# Designing an antibody Fv against a DUF4873 domain

The target was a DUF4873 domain-containing protein from an Acidimicrobiia bacterium.

Target sequence: MSYQGYVRVIGEGGNILDVVEASLGAIDHPGHRWGGTMIVWSGGALDGKTMMVDLEVPGSFRAPALILPGPVSGKQRQVSVLGSGDSPFGS

Starting Fv, numbered sequentially along each chain: VH: EVQLVQSGAEVKKPGESLNISCKASGYSFTDYFIAWVRQLPGKGLEWMGIIDPDDSGTRYSPSFQGQVTISADKSISTAYLQWRSLKASDSAVYYCARFRMPLTDKVLWGRGTLVTVSS VL: QSVLTQPPSVSGAPGQRVTISCAGSSSNIDLLVRLYWYQQLPGTAPKLLIYGYNNRPSGVPDRFSGSKSGTSASLAITGLQAEDEADYYCQSLPDYGGIRLVFGTGTKVTVL

This is the structural model for those sequences.
Amino acid sequence: MSYQGYVRVIGEGGNILDVVEASLGAIDHPGHRWGGTMIVWSGGALDGKTMMVDLEVPGSFRAPALILPGPVSGKQRQVSVLGSGDSPFGS
Amino acid sequence: EVQLVQSGAEVKKPGESLNISCKASGYSFTDYFIAWVRQLPGKGLEWMGIIDPDDSGTRYSPSFQGQVTISADKSISTAYLQWRSLKASDSAVYYCARFRMPLTDKVLWGRGTLVTVSS
Amino acid sequence: QSVLTQPPSVSGAPGQRVTISCAGSSSNIDLLVRLYWYQQLPGTAPKLLIYGYNNRPSGVPDRFSGSKSGTSASLAITGLQAEDEADYYCQSLPDYGGIRLVFGTGTKVTVL
């Protein structure tokens, strides 16, 4: 089960930090059943930080995730996603 | 002083080529996108395309794909908008503008280049 | 292609409040978080008034404000002054993973 599309990234207090392209699926990771990658603009709220957010796939519930900075390409950065709890896609 | 300086007004005939320029100063040219925007007489703003001067990556509006070429020379901090063959309908003011994502207050516009194409 | 619709014109007397709407067609809430407002005085280049739908750059008078509600954004001008007579444009970046700009249809503000 996988999801390719945009997600809303929700910060503390329920505010939308950004809307980004994500590639999400099942992962083989201790403590995390789903995750993947997001592409974010460098210099923004999501750039260069390890942080907890909620991710909202369109039409689904907000799911907690840990995001971690990855490689920069041009003005964008790849960000790794380690989801918590139930996957917000494919249910 | 941070500014975008556009080349001067042009008077051309249909079928002629044209290259207009947008020279950046006062900031790191490769840190921002440069967009080109057309304004026909008495009309609104129309996005034509955008370039990342760092890697010359471009994106064109569908209405302008194949009609113009956008380029940049980062060694002289200059972006270009080029036509191979002008039409009378290309008579307009052309703006360059500096943008960056995420959204910031660092948006900056050039003063515009008036292009007049007539027989 | 996304379209941002604005009223063609609005008017007000000096000192009054006017509002300019900017309505998208789909995924409008996402468009609104990436919204700019510009003022274009006659014969001049556009000038940034608002970014991120409600943030005012330094040097822009506080009588200019932006907001959003549901599927639309608004620019408000309070204490309307003669120098506010201009064209106003909203502009968004509707692509989530790329760069594409969409301008609103433009609104002429007339001061009576």

All structures and binding effects described here were predicted by computation, and none was measured.

## CDR-H2 and the light-chain loops

The first variant combined heavy D52→S with light Y96→F, and modeling suggested that it severely impaired binding. In the starting design, heavy D52 formed a salt bridge with target K75, and light Y96 lay against target Y6 and V19. Serine removed the charge and phenylalanine the hydroxyl, but the variant had no reliable pose to show which mattered. The starting design remained the reference, the best design so far.

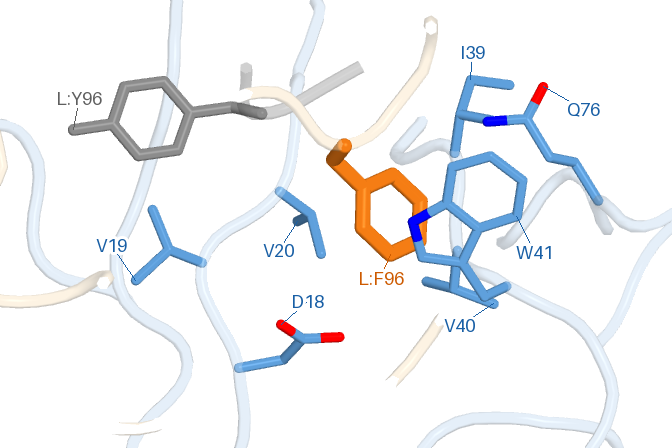
Light Y96→F, laid onto the earlier pose near target V19, I39 and W41, with the old side chain gray, the new one orange and target residues blue. These views use one predicted model apiece and draw its polar contacts as dashes; the description keeps to bonds found in a majority of the models.

With light G97→H and G98→F present, the Fv's grip was expected to stay about the same. Light G97 had made a backbone hydrogen bond to target Q76, whereas histidine bonded to target E21 and rested against E21 and I39. Light position 98 only grazed target W41 with either residue. The exchange apparently broke even, and the reference was kept.

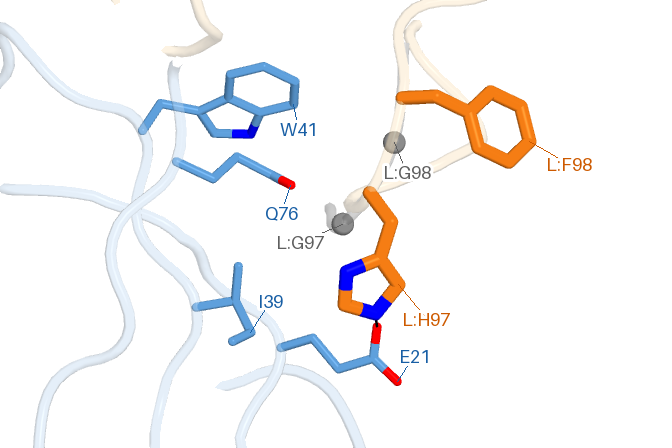
Light G97→H and G98→F with target E21, I39, W41 and Q76.

The light V33→R variant was predicted to lose affinity. This CDR-L1 valine had no persistent contact with the target, and the arginine variant could not be placed with confidence. The contacts offered no explanation, and the variant was dropped.

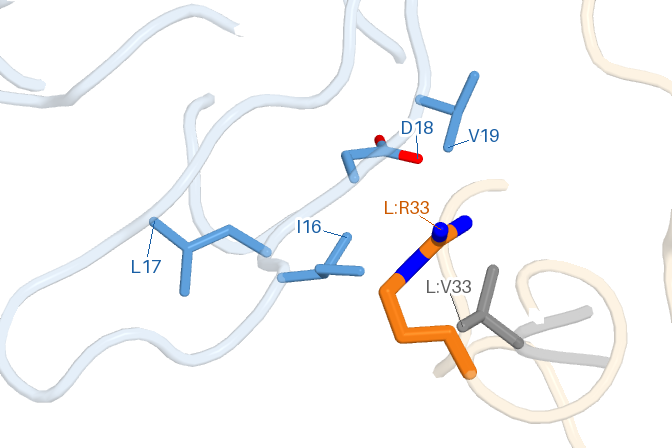
Light V33→R with target I16, L17, D18 and V19.

## CDR-H3 together with the light chain

Combining heavy R100→Y, light V33→R and light G97→P stabilized the modeled complex, and this variant became the reference. Heavy R100 had hydrogen-bonded to target S42 but placed a positive charge near target K75. Neutral tyrosine instead lay against target G43 and bonded to its backbone. Light R33 now met target Y6 and V19 and formed a salt bridge with E21, while light P97 gave up the bond to target Q76.

The pose also shifted, bringing heavy D54 against target K75, heavy L103 against target D18 and light K68 against target R8. Heavy F33 left target K75, and light Y96 left target Y6. No single mutation could take the credit, but the arginine that had fared poorly alone evidently depended on its context.

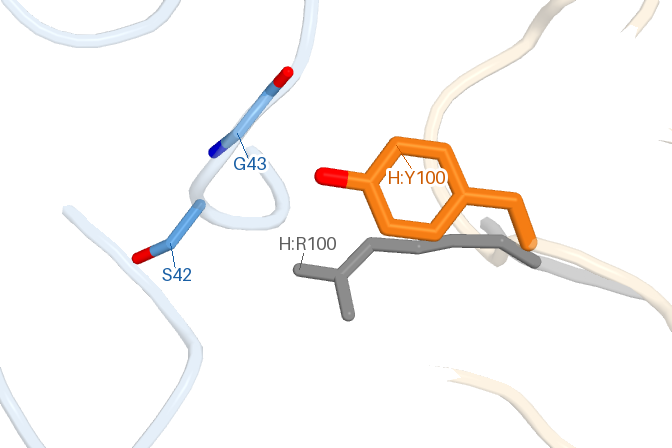
Heavy R100→Y with target S42 and G43, the old binder laid onto the new pose.

Next came heavy P102→E with light I99→M, which appeared in the model to damage binding badly. Heavy P102 had sat against target W41 and G44, and light I99 against the same tryptophan. No dependable pose emerged, and the pair was discarded. A charge beside the indole ring, or more flexible side chains around it, may have been responsible.

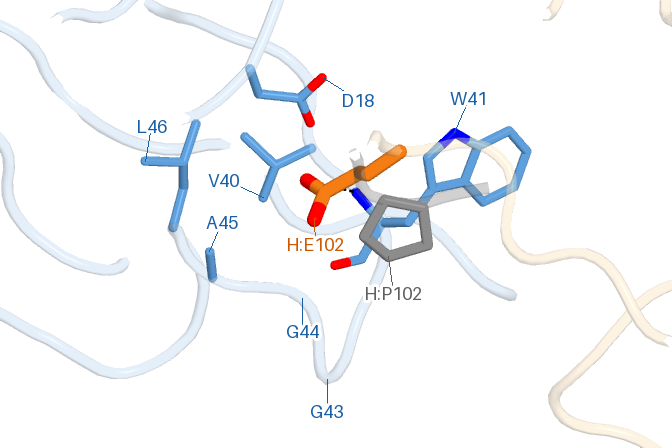
Heavy P102→E with target D18, W41, G43 and G44.

Given light D30→V and N55→H, the predicted hold on the target loosened sharply. Light D30 had touched target Y6, and light N55 in CDR-L2 had hydrogen-bonded to the backbone of target I16. Without a credible pose, the cost of replacing these small polar residues could not be divided between them. Neither mutation was kept.

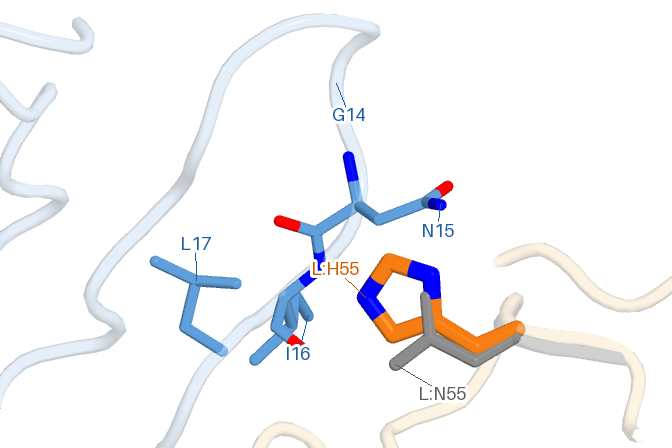
Light N55→H, laid onto the earlier pose near target G14, N15, I16 and L17.

## CDR-L3

The light Y96→I variant was expected to bind more weakly than the reference and was set aside. The tyrosine had only brushed target E21. Isoleucine packed against target Y6 and E21, while heavy D54 lost its packing on target K75. A purely nonpolar side chain was perhaps a poor neighbor for the glutamate, despite the closer contact.

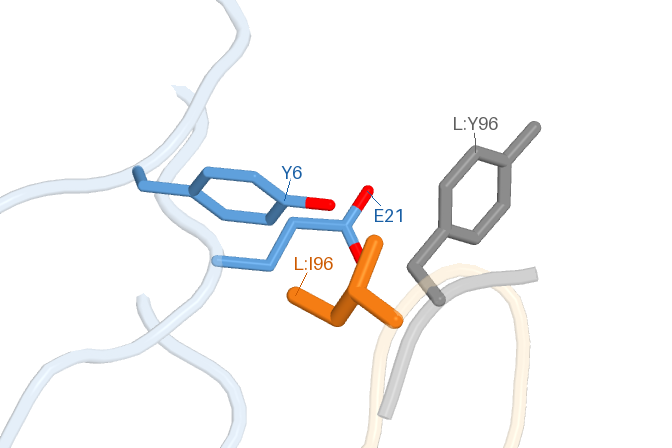
Light Y96→I with target Y6 and E21.

The computed outcome of light Y96→H was a more stable complex, making it the new reference. Histidine settled against target E21, which tyrosine had scarcely reached. Since isoleucine had also touched E21, contact alone was an unlikely explanation. A compact polar ring probably suited the carboxylate better.

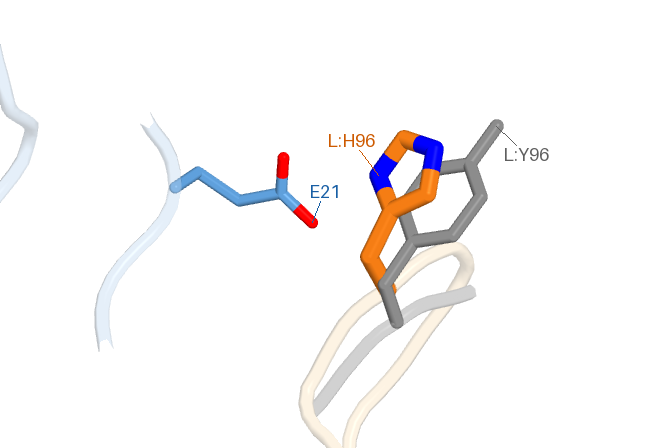
Light Y96→H with target E21.

Light P94→V was then modeled, and it appeared to enhance binding. Neither residue made a lasting target contact in this comparison, but the neighboring light D95 gained packing against target W41. Removing proline's backbone constraint may have let the loop settle more favorably. The valine was carried forward.

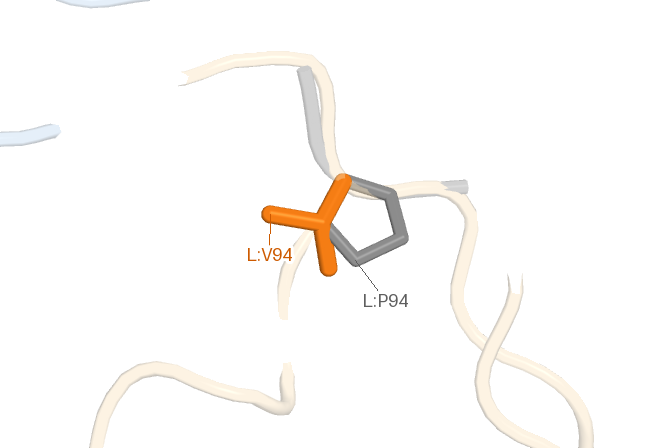
Light P94→V, with no target residue close enough to be drawn.

## CDR-H3

With heavy L103→W in place, the Fv's grip was predicted to slacken greatly. Leucine had lain along target I16, L17 and D18, with a backbone hydrogen bond to D18. Tryptophan touched only I16 and V19 and lacked that bond. The salt bridges from heavy D54 to target K75 and from light R33 to target E21 also disappeared, although heavy F33 and D52 gained packing on K75. The large ring seemed to pry the loop off the strand, and leucine stayed.

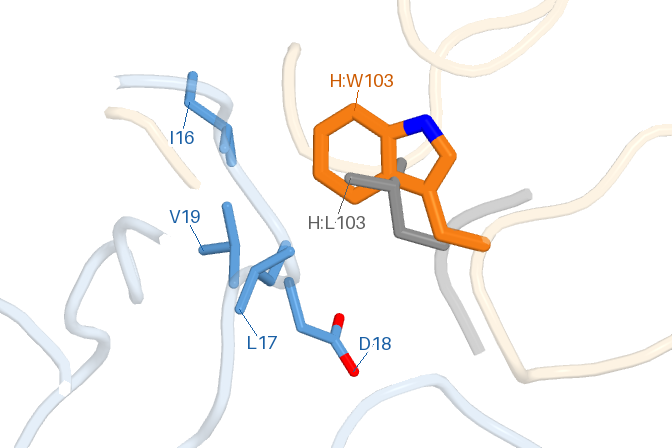
Heavy L103→W with target I16, L17, D18 and V19.

The heavy L103→K variant lost affinity in the prediction and was not adopted. Lysine might have paired with target D18, yet it made no sustained contact. The pose moved, separating heavy D54 from target K75 and heavy Y100 from target G43. Together, the two substitutions suggested that this site favored a medium-sized hydrophobic residue.

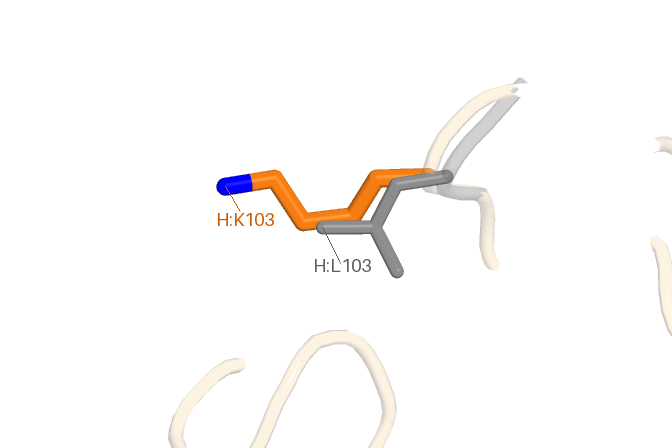
Heavy L103→K, the old binder laid onto the new pose, with no target residue close enough to be drawn.

The modeled effect of heavy P102→Y was to destabilize the complex, so proline was retained. Tyrosine kept the contacts with target W41 and G44 and added S42 and G43. However, heavy Y100 lost its packing on G43, and light D30 came near the like-charged target E21. The larger ring may simply have displaced a useful neighbor.

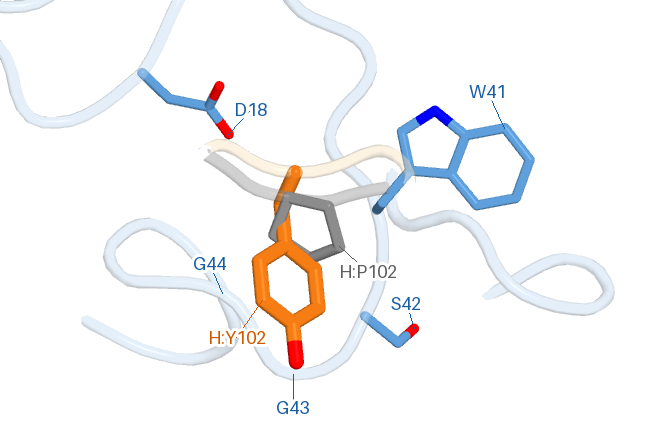
Heavy P102→Y with target W41, S42, G43 and G44.

In the model, heavy Y100→D appeared to impair binding, and the reference stood. Tyrosine had covered target G43, whereas aspartate held no stable contact. Glycine leaves its backbone exposed to a flat ring, and the short, charged aspartate probably could not fill that role.

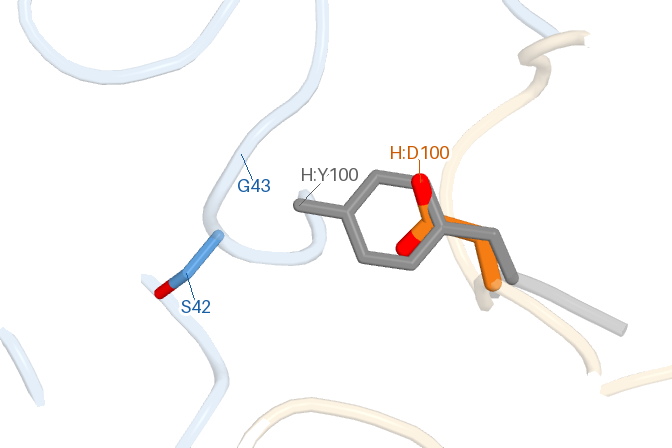
Heavy Y100→D with target S42 and G43.

## The light-chain loops

Once light N54→R was introduced, the computed hold on the target weakened markedly. This CDR-L2 asparagine had only skimmed target G14, N15 and I16, and arginine found no steady partner. Elsewhere, light R33 lost its salt bridge to target E21, light D30 left target Y6, and heavy F33 replaced heavy D54 against target K75. The long, charged side chain seemed to disturb the wider fit and was rejected.

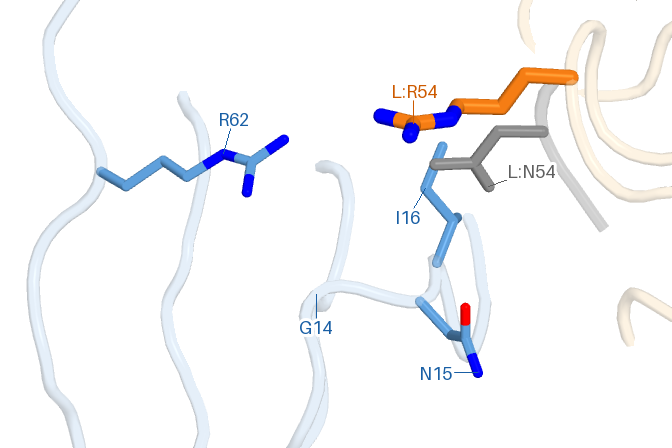
Light N54→R with target G14, N15, I16 and R62.

The variant carrying light I29→Y, R34→Y and D95→Y was predicted to lose much of its affinity. Light I29 had been at the fringe of target Y6. Light R34 had formed a salt bridge with target D18 and bonded to the backbone of V19, and light D95 had hydrogen-bonded to target W41. The added rings may have crowded the interface, but no trustworthy pose was available to check. All three were dropped.

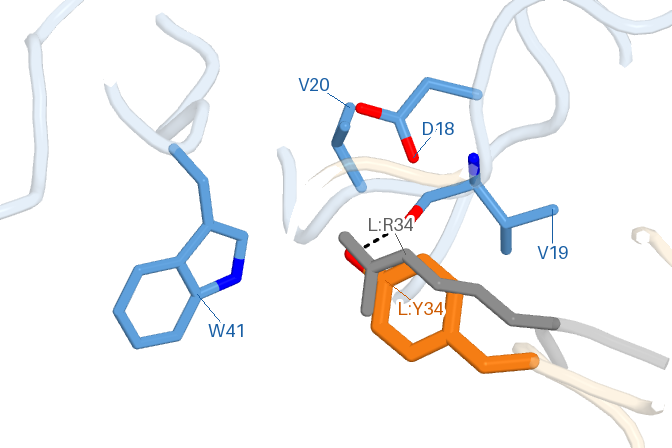
Light R34→Y with target D18, V19, V20 and W41.

Pairing heavy F99→Y with light R34→I gave a more stable predicted complex and a new reference. Heavy position 99 had no regular target contact before or after. Light I34 barely reached target D18 and V19, but light R33 switched its salt bridge from target E21 to D18. Light D30 traded target Y6 for a salt bridge with R8, and heavy Y100 bonded to the backbone of target G43, while heavy D54 lost its salt bridge to target K75. One arginine may have served D18 better than two adjacent ones, though neither mutation was tested alone.

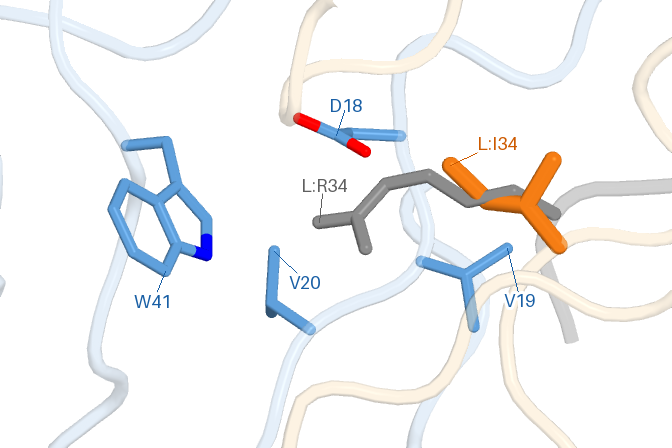
Light R34→I with target D18, V19, V20 and W41.

Light R33→I, when modeled, appeared to cut binding drastically and was not kept. Arginine had packed against target Y6 and V19, paired with D18 and bonded to the V19 backbone. Isoleucine preserved only the Y6 contact. Light D30 also lost target R8, and light I99 lost target W41. New contacts from CDR-L2 to target I16 and a restored salt bridge from heavy D54 to target K75 did not compensate. With light R34 gone, R33 had probably become the key partner for that acidic strand.

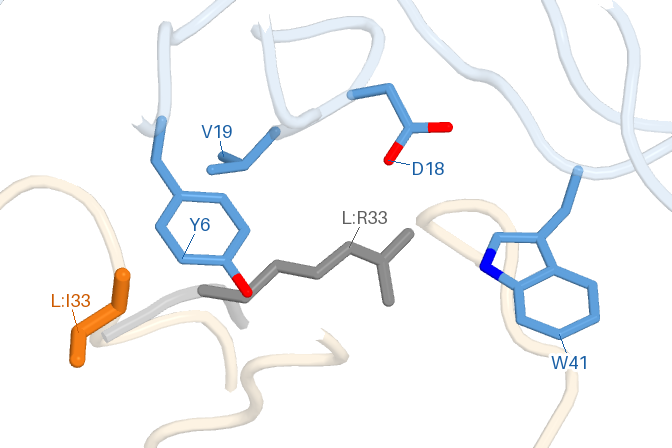
Light R33→I with target Y6, D18, V19 and W41.

## The interface as a whole

The best design carried heavy F99→Y and R100→Y with light V33→R, R34→I, P94→V, Y96→H and G97→P. It was predicted to bind far better than the starting Fv, with a confidently modeled interface.

Final Fv: VH: EVQLVQSGAEVKKPGESLNISCKASGYSFTDYFIAWVRQLPGKGLEWMGIIDPDDSGTRYSPSFQGQVTISADKSISTAYLQWRSLKASDSAVYYCARYYMPLTDKVLWGRGTLVTVSS VL: QSVLTQPPSVSGAPGQRVTISCAGSSSNIDLLRILYWYQQLPGTAPKLLIYGYNNRPSGVPDRFSGSKSGTSASLAITGLQAEDEADYYCQSLVDHPGIRLVFGTGTKVTVL

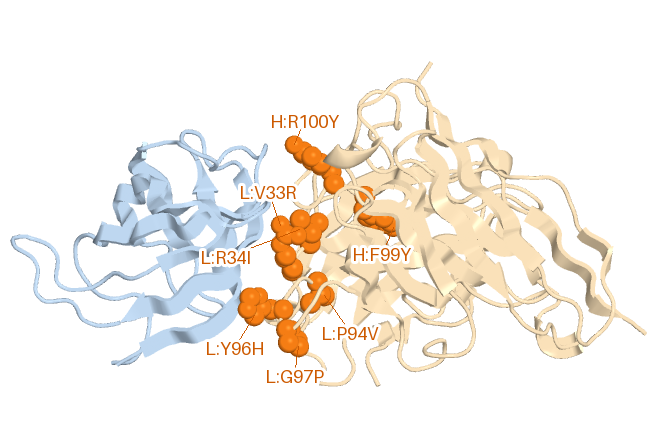
The final complex, with the target pale blue, the binder pale orange and side chains that differ from the start shown as orange spheres.

Along target residues I16 to V19, the predictions favored a medium-sized hydrophobe at heavy L103 and, in the final context, an arginine at light 33 to engage target D18 and the V19 backbone. Around target W41, the favored design placed heavy F33, M101 and P102 and light I99, with the ring of heavy Y100 over target G43. In CDR-L3, a polar histidine at light 96 suited target E21, while light V94 and D95 met target Y6. The acidic heavy D52 and light D30 paired with target K75 and R8, respectively, though neither was tested alone.

The predictions argued against bulky rings at heavy 102 or 103, lysine at heavy 103, aspartate at heavy 100, arginine at light 54, and isoleucine at light 33 or 96. Overall, they favored side chains that matched the local chemistry without displacing their neighbors.